User: A methionine sits on a strand in the site this nanobody is modelled against, on a CBS domain-containing protein from Nitrososphaerota.

Target: MAAGVVRDIMTKQIVMIDHDKSALEAAGIMAEKGISSVFVVRNGDPVGIVSERDFIKKICAKELPIAQVKIGDIMSKILTTADPEMPIEVAVQRMVNHKIRRLPIMEDGKLVGIITVTDLARHLRTTLLLEGALSDFSNIDDVFTTMDQDDKH

Starting nanobody: EVQLVESGGGLVQPGGSLRLSCAASGFTVSSAIMSWVRQAPGKGLEWIGEISIGGSLKYNPSLKSLVTISRDNSKNTLYLQMNSLRAEDTATYYCTAIEFLGPGPGIYVEYWGQGTTVTVSS

The predicted pose of the binder on its target:
């Protein structure tokens, strides 16, 4: 069996918000869709990610009026990505090394997906069920460590 | 769950014609901007064209005479008709969609298909 690649498990449904939209608009969509992060775009190019933690740290704790805060001013820049043909094990190691819970998947400058620790856990669970207890457990500790760390992008 | 599944790729002779299909599920194709994009081996992504929510078409000017985009709302499917194919049209062809989530264009979801490969060779 060929080794699995990022494209096989990545989430292809990516919510994007233009950088000059308010943080209030972003929070509204995140609450409505039940999602914990969104991608920020500028002129159509993905430039950052905003998580629920960013709202707490950069707006709530600073007592800023959320409707007047631009989402681009509180985003974290995208610094680490992977491509869709990257082996899943390599992508997991990259997430561990960079202490990130969300890995943007880029193909030729375009954002085509995202891998989250939930995606990895689901893939690992499916692999364990199909192959019994003989799955490669060496990656499980790394995934669970990543799931327990502070939210980073 | 939203899915875009391309089909209709394969081997075709130079000068031939091919129609690619993109079957959508989880949203209505007429409620999104639907596009075709291709990537030749070793090259970057090249935008082919799009059909707007209202049905207006736009094409890459360098490809406009070679391609026709259409959609069939009853089958929830986007099509790409390609004619007079050349070796340089060998590529993986992707279907994409943009669905807007709020008033205006600044909040959206972008979907990508897995691609279908077209090889133009004798």
């Amino acid at each position: 069996m060929a080794a699995g690649v990022v494209r096989d498990i990545m989430t292809k449904q990516i919510v994007m918000i233009d950088h000059d939209k308010s943080a209030l608009e972003a929070a509204g969509i995140m609450a409505e869709k039940g999602i914990s992060s969104v991608f920020v775009v500028r002129n159509g190019d993905p430039v950052g990610i905003v998580s629920e933690r960013d709202f707490i740290k950069k707006i709530c704790a600073k007592e800023l009026p959320i409707a007047q805060v631009k989402i681009g001013d509180i985003m974290s820049k995208i610094l680490t990505t992977a491509d869709p043909e990257m082996p899943i094990e390599v992508a997991v190691q990259r997430m561990v090394n960079h202490k990130i819970r969300r890995l943007p998947i880029m193909e030729d400058g375009k954002l085509v997906g995202i891998i989250t620790v939930t995606d990895l856990a689901r893939h690992l669970r499916t692999t364990l069920l199909l192959e019994g207890a003989l799955s490669d457990f060496s990656n499980i500790d790394d995934v669970f460590t990543t799931m327990d760390q502070d939210d980073k992008h | 769950e939203v899915q875009l599944v391309e089909s209709g790729g394969g081997l075709v002779q130079p000068g031939g014609s091919l129609r690619l299909s993109c079957a959508a599920s989880g949203f209505t194709v007429s409620s999104a901007i639907m596009s075709w994009v291709r990537q030749a081996p070793g090259k970057g992504l090249e935008w082919i064209g799009e059909i707007s929510i209202g049905g207006s078409l736009k094409y890459n000017p360098s490809l406009k005479s070679l391609v026709t985009i259409s959609r069939d709302n009853s089958k929830n499917t986007l099509y790409l008709q390609m004619n007079s194919l050349r070796a340089e049209d060998t590529a993986t062809y992707y279907c994409t969609a943009i669905e807007f989530l709020g008033p205006g264009p600044g909040i959206y979801v972008e979907y990508w298909g897995q691609g279908t490969t077209v090889t133009v060779s004798s």

How does the binder meet that methionine?

Reply: With each chain numbered sequentially, it is target Met16, and binder Tyr108 lies against it. In CDR3, Gly106, Tyr108 and Glu110 form backbone hydrogen bonds with target Asp18, Met16 and Ile14, like a neighbouring strand. All structures and outcomes here are computed, and none is confirmed by experiment. Each candidate is compared with the parent, the best design so far.

User: True or false: Leu101Ile with Ile107Val would favor predicted binding.

Reply: False; the pair is predicted to disfavor it. In the parent, Leu101 touches target Val15, Ile29 and Lys33, while binder Ile107 meets target Ile17, Lys21 and Ile29. The candidate has no reliable placement. Its fit around target Ile29 may suffer, but neither substitution is isolated.

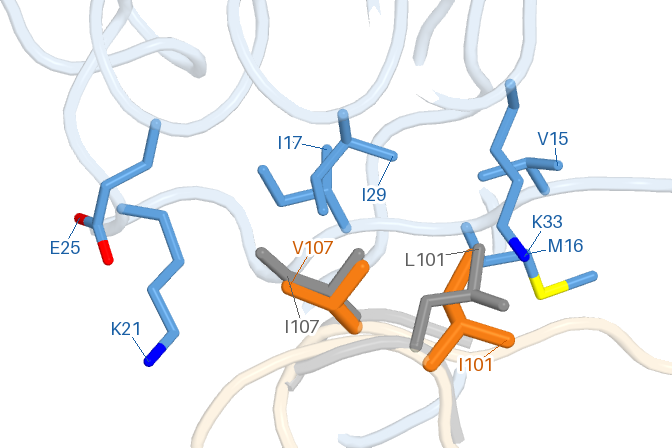
Leu101Ile and Ile107Val, old side chains gray and new ones orange, with target Val15, Ile17, Ile29 and Lys33 in blue. Throughout, dashed lines are the polar contacts of just the one model drawn; a bond that most other predictions lack is treated as absent in the text.

User: Would Tyr108Ile be preferred over the parent?

Reply: No, the parent is predicted to bind better. Its tyrosine rests on target Met16 and Val41, whereas the candidate's position is uncertain. A branched side chain may be a poor replacement for that flat ring.

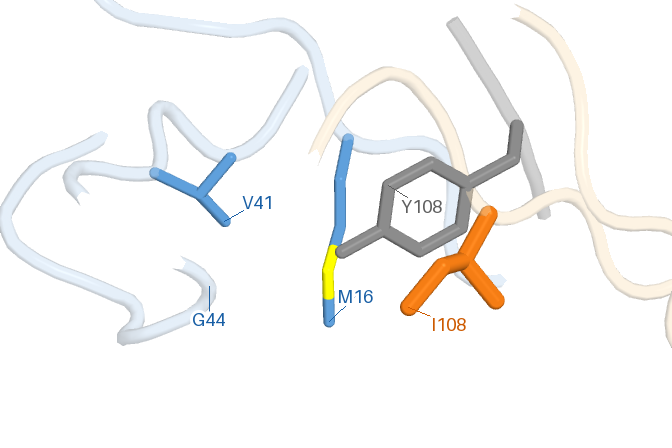
Tyr108Ile beside target Met16, Val41 and Gly44.

User: Should Glu110Leu be avoided?

Reply: No, it greatly boosts predicted binding, and this candidate becomes the parent. Leucine keeps the backbone bond to target Ile14 and adds packing against Ile14 and Met16, nonpolar neighbours that probably suit it better than a charged glutamate. Binder Trp112 also gains hydrogen bonds to the backbone of target Lys12 and Leu111, though binder Leu101 loses target Val15.

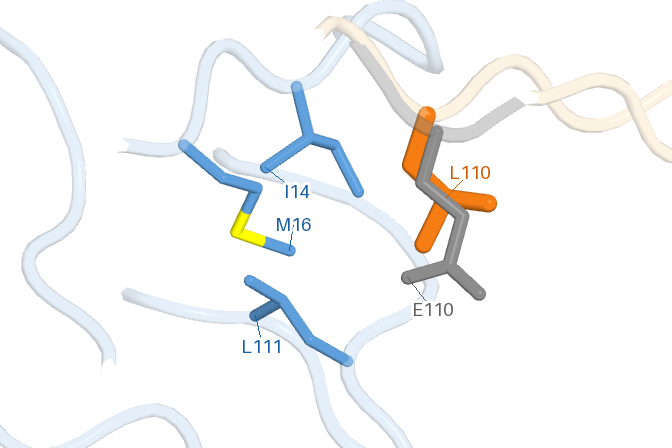
Glu110Leu with target Ile14, Met16 and Leu111.

User: True or false: Gly106Ala with Tyr111Asn would outperform the parent.

Reply: False, it is predicted to underperform badly. The parent's Gly106 bonds to target Asp18 and its Tyr111 leans on target Gln13, but the candidate cannot be placed with confidence. Crowding at the glycine, loss of the ring, or both could be responsible.

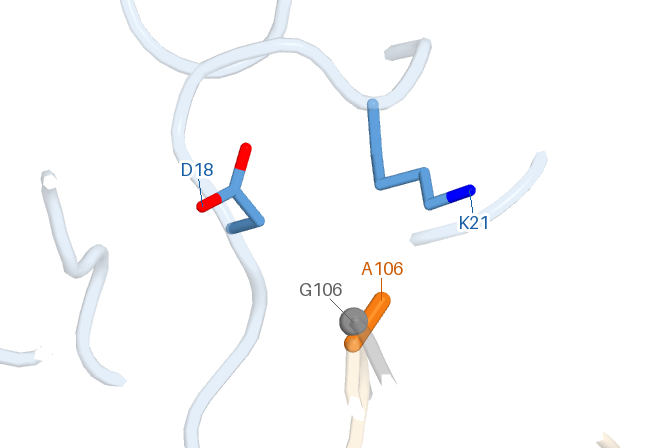
Gly106Ala near target Asp18 and Lys21.

User: Does Val109Tyr weaken or strengthen the modelled grip?

Reply: It weakens the modelled grip. Valine touches target Gln13 and Val15, while tyrosine keeps only Val15. The larger ring may be awkward to accommodate beside the target strand.

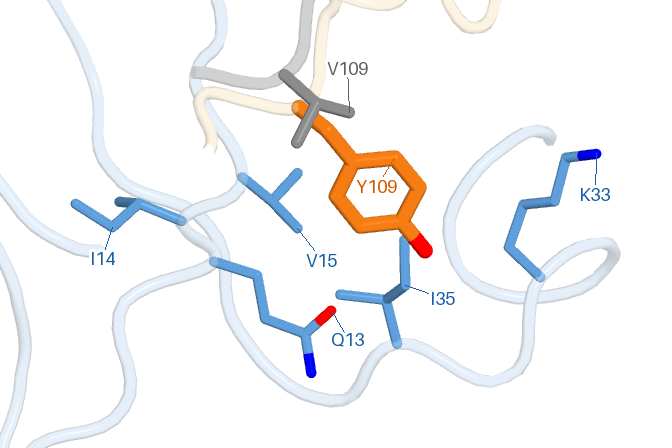
Val109Tyr with target Gln13, Val15 and Lys33.

User: Is Ile107Trp with Tyr108Phe an upgrade?

Reply: No, it is a large predicted downgrade, with no dependable docking. Tryptophan may be too big for isoleucine's place among target Ile17, Lys21 and Ile29. However, the binder ring on target Met16 loses its hydroxyl too, so the cause stays open.

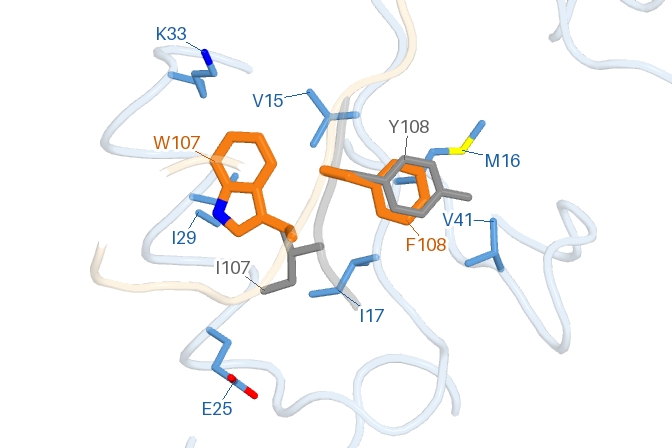
Ile107Trp and Tyr108Phe, laid onto the parent's pose, with target Met16, Ile17 and Ile29.

User: True or false: Val109Ser would favor computed binding.

Reply: False; computed binding is about the same, and the parent stays. Serine gives up valine's packing on target Gln13 and Val15 and only grazes Ile14 and Val15, while binder Val2 picks up target Gln13. Valine's contacts seem dispensable, suggesting that tyrosine's difficulty here is bulk.

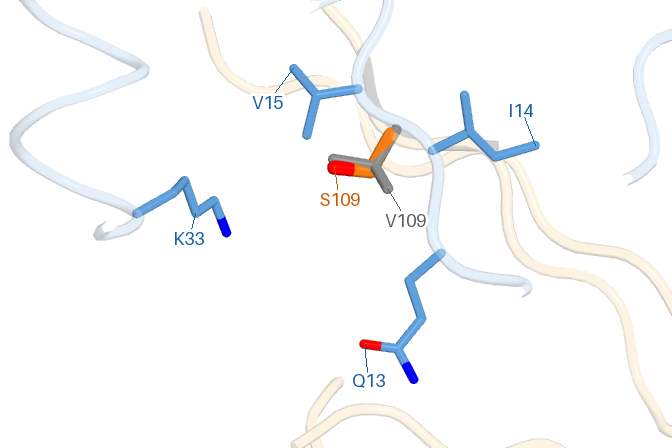
Val109Ser beside target Gln13, Ile14 and Val15.

User: Would Ile107Leu with Tyr108Leu be preferred?

Reply: No, the parent is expected to bind far better. Its isoleucine lies against target Ile17, Lys21 and Ile29 and its tyrosine against Met16, while the candidate finds no convincing arrangement. Leucine is also hydrophobic, so shape probably matters at one or both positions.

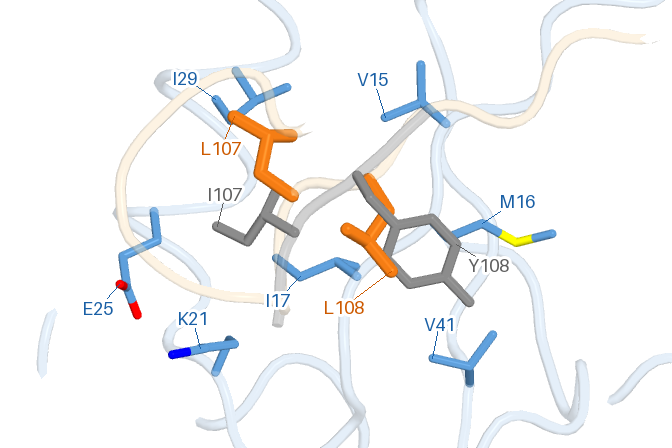
Ile107Leu and Tyr108Leu, overlaid on the parent's pose, with target Met16, Ile17 and Ile29.

User: Should Leu101Ile with Tyr111Arg be avoided?

Reply: No, the pair improves predicted binding, and both substitutions carry forward. Binder position 101 keeps target Lys33 but loses Ile29, and arginine touches target Gln13 as tyrosine does. Binder Val109 and Leu110 lose their packing on target Val15 and Ile14, respectively. These contacts do not explain the gain, and neither substitution can take sole credit.

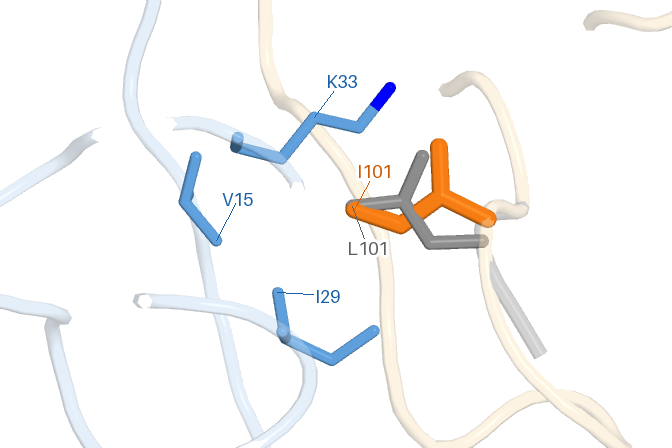
Leu101Ile with target Val15, Ile29 and Lys33.

User: True or false: Gly106Tyr would outperform this parent.

Reply: False, it is predicted to fall far short. Glycine pairs with the backbone of target Asp18, and with tyrosine the binder has no trustworthy position. The loop may need glycine's small size or its access to unusual backbone angles.

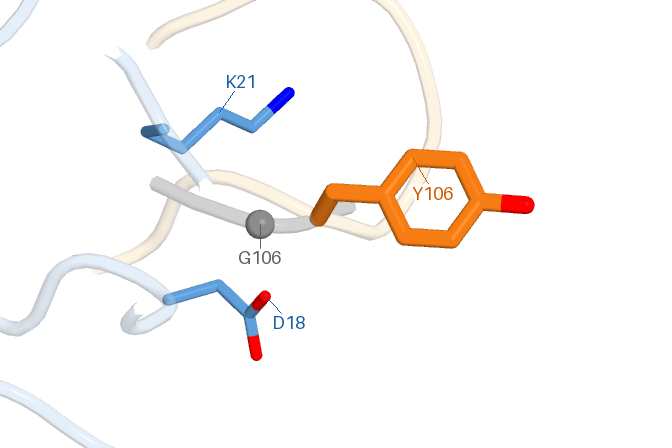
Gly106Tyr, laid onto the parent's pose, near target Asp18 and Lys21.

User: What do Gly106Phe, Ile107Tyr and Leu110Asn together do to the predicted grip?

Reply: They are predicted to weaken it sharply, leaving the docking unresolved. Rings replace the glycine at target Asp18 and the isoleucine at target Ile17, Lys21 and Ile29, while a polar amide replaces the leucine on target Met16. Any of these could contribute.

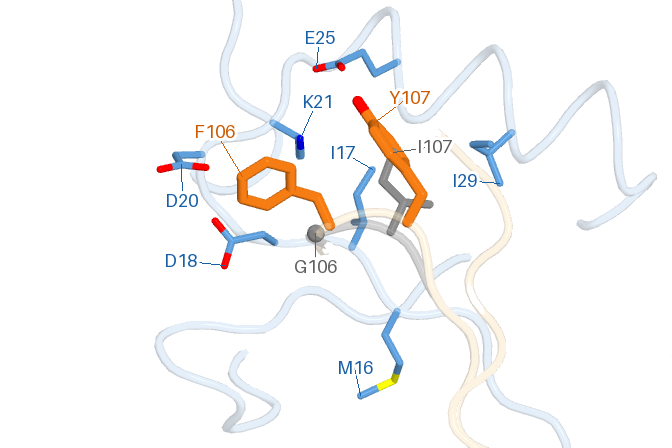
Gly106Phe and Ile107Tyr, overlaid on the parent's pose, with target Ile17, Asp18, Lys21 and Ile29.

User: Is Tyr108Thr an upgrade?

Reply: No, it is a steep computed downgrade. Tyrosine covers target Met16, and the candidate's contacts cannot be assigned reliably. Threonine, like isoleucine, branches near the backbone and lacks a ring, supporting the idea that this methionine suits a broad aromatic partner.

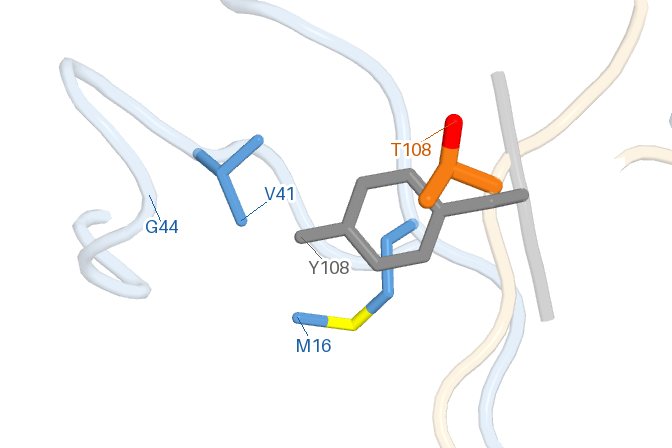
Tyr108Thr, laid onto the parent's pose, beside target Met16 and Val41.

User: True or false: Thr28Ser, Ile33Thr and Ile53Thr together would favor predicted binding.

Reply: True, predicted binding improves, making this the new parent. These CDR1 and CDR2 positions have no consistent contact with the target before or after. Binder Gln3 newly touches target Gln13, so the effect may be indirect, but the contacts offer no clear explanation.

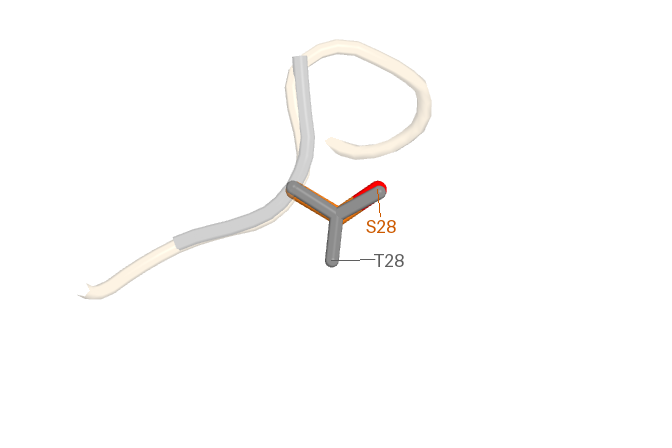
Thr28Ser, with no target residue close enough to draw.

User: Would a candidate with Ile101Phe, Gly106Ile and Leu110Ile be preferred?

Reply: No, the parent is modelled to bind far better. Its Ile101 now rests on target Ile29, its Leu110 on target Leu111, and its Gly106 still bonds to target Asp18. The candidate yields no credible placement. Losing glycine is a plausible cause, given Gly106Tyr, though the other substitutions may contribute.

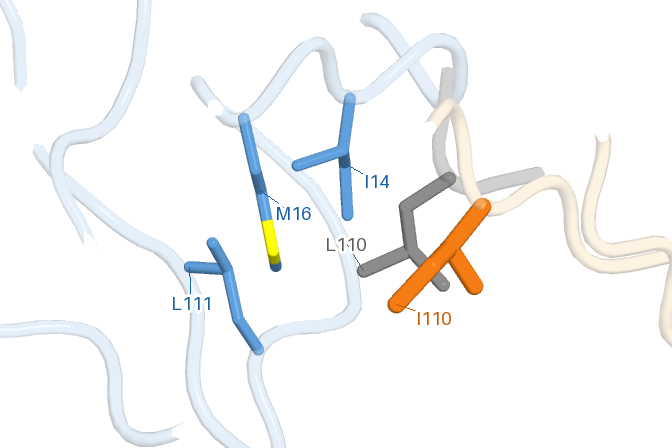
Leu110Ile with target Ile14, Met16 and Leu111.

User: Should Ile107Phe with Leu110Val be avoided?

Reply: Yes, predicted binding drops. Phenylalanine keeps target Ile17 and Ile29, loses Lys21 and reaches Val15 and Val38. Valine retains the backbone bond to target Ile14 but trades Leu111 for Met16. Binder Arg111 gains a hydrogen bond to target Gln13, while binder Gln3 leaves that residue and binder Trp112 loses its bond to target Leu111. The new packing may come at the expense of the fit nearby.

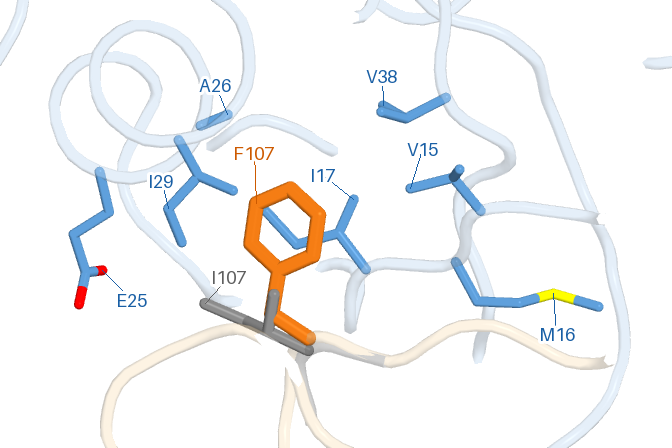
Ile107Phe among target Val15, Ile17, Ile29 and Val38.

User: True or false: a candidate with Gly106Ser, Ile107Met and Tyr108Phe would outperform the parent.

Reply: False, it is predicted to do far worse, and where it sits is uncertain. In the parent, these positions supply the backbone bonds to target Asp18 and Met16 and the packing on Met16, Ile17, Lys21 and Ile29. Even modest changes may upset that pairing, though their separate effects are unknown.

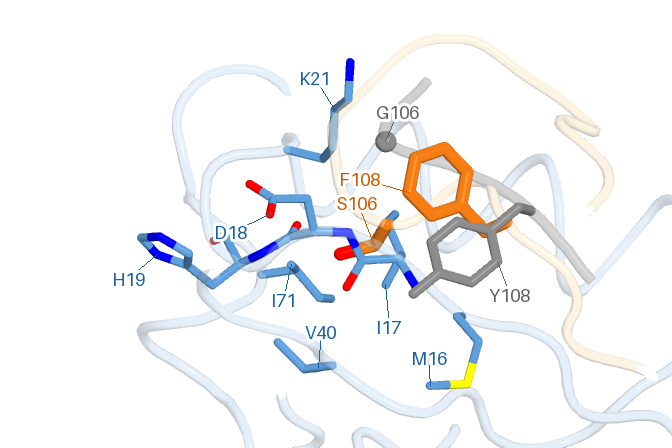
Gly106Ser and Tyr108Phe, overlaid on the parent's pose, with target Met16, Ile17, Asp18 and Lys21.

User: Does Ile101Gln weaken or strengthen the modelled grip?

Reply: It is predicted to weaken it. Glutamine touches target Ile29, as isoleucine does, and adds a hydrogen bond to Lys33. At target Gln13, binder Val2 replaces binder Gln3, and binder Arg111 gains a hydrogen bond. That arginine also comes close to target Lys33, so repulsion between positive charges may outweigh the new bonds.

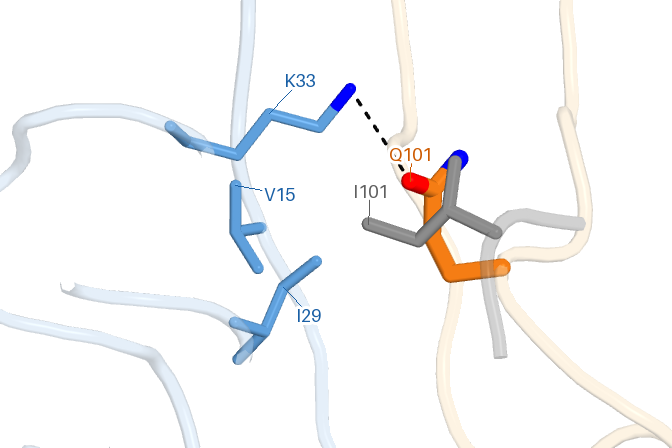
Ile101Gln with target Val15, Ile29 and Lys33.

User: Which design is best overall?

Reply: The one carrying Thr28Ser, Ile33Thr, Ile53Thr, Leu101Ile, Glu110Leu and Tyr111Arg. It is predicted to bind far better than the starting nanobody, and its interface is modelled with confidence.

Final nanobody: EVQLVESGGGLVQPGGSLRLSCAASGFSVSSATMSWVRQAPGKGLEWIGEISTGGSLKYNPSLKSLVTISRDNSKNTLYLQMNSLRAEDTATYYCTAIEFIGPGPGIYVLRWGQGTTVTVSS

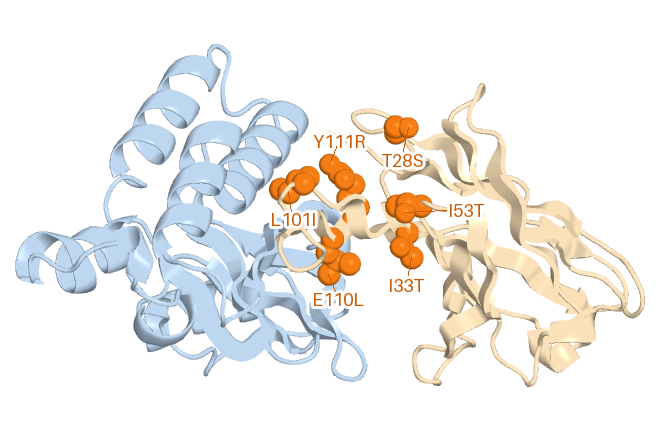
The whole final complex, target pale blue and binder pale orange, with the side chains that differ from the start as orange spheres.

User: What does this target want from a binder?

Reply: The predictions favor a strand laid alongside the target's own, with binder Gly106, Tyr108, Leu110 and Trp112 pairing with the backbone of target Asp18, Met16, Ile14 and Lys12. In the binder, they favor glycine at 106, isoleucine at 107 against target Ile17, Lys21 and Ile29, and tyrosine at 108 over target Met16. Nonpolar leucine in place of glutamate at 110 is the clearest single gain.

Binder position 101 does better with isoleucine than glutamine, while 109 accepts a small side chain, valine or serine. The framework adds contacts that no candidate tests directly: binder Gln39, Leu45 and Tyr94 form hydrogen bonds with target Glu107, Asp108 and Arg7.

The predictions argue against tyrosine at binder positions 106 and 109 and against branched side chains at 108. Every candidate that alters binder Gly106, Ile107 or Tyr108 is predicted to bind worse, so that stretch is best kept intact, although Ile107 is never substituted alone.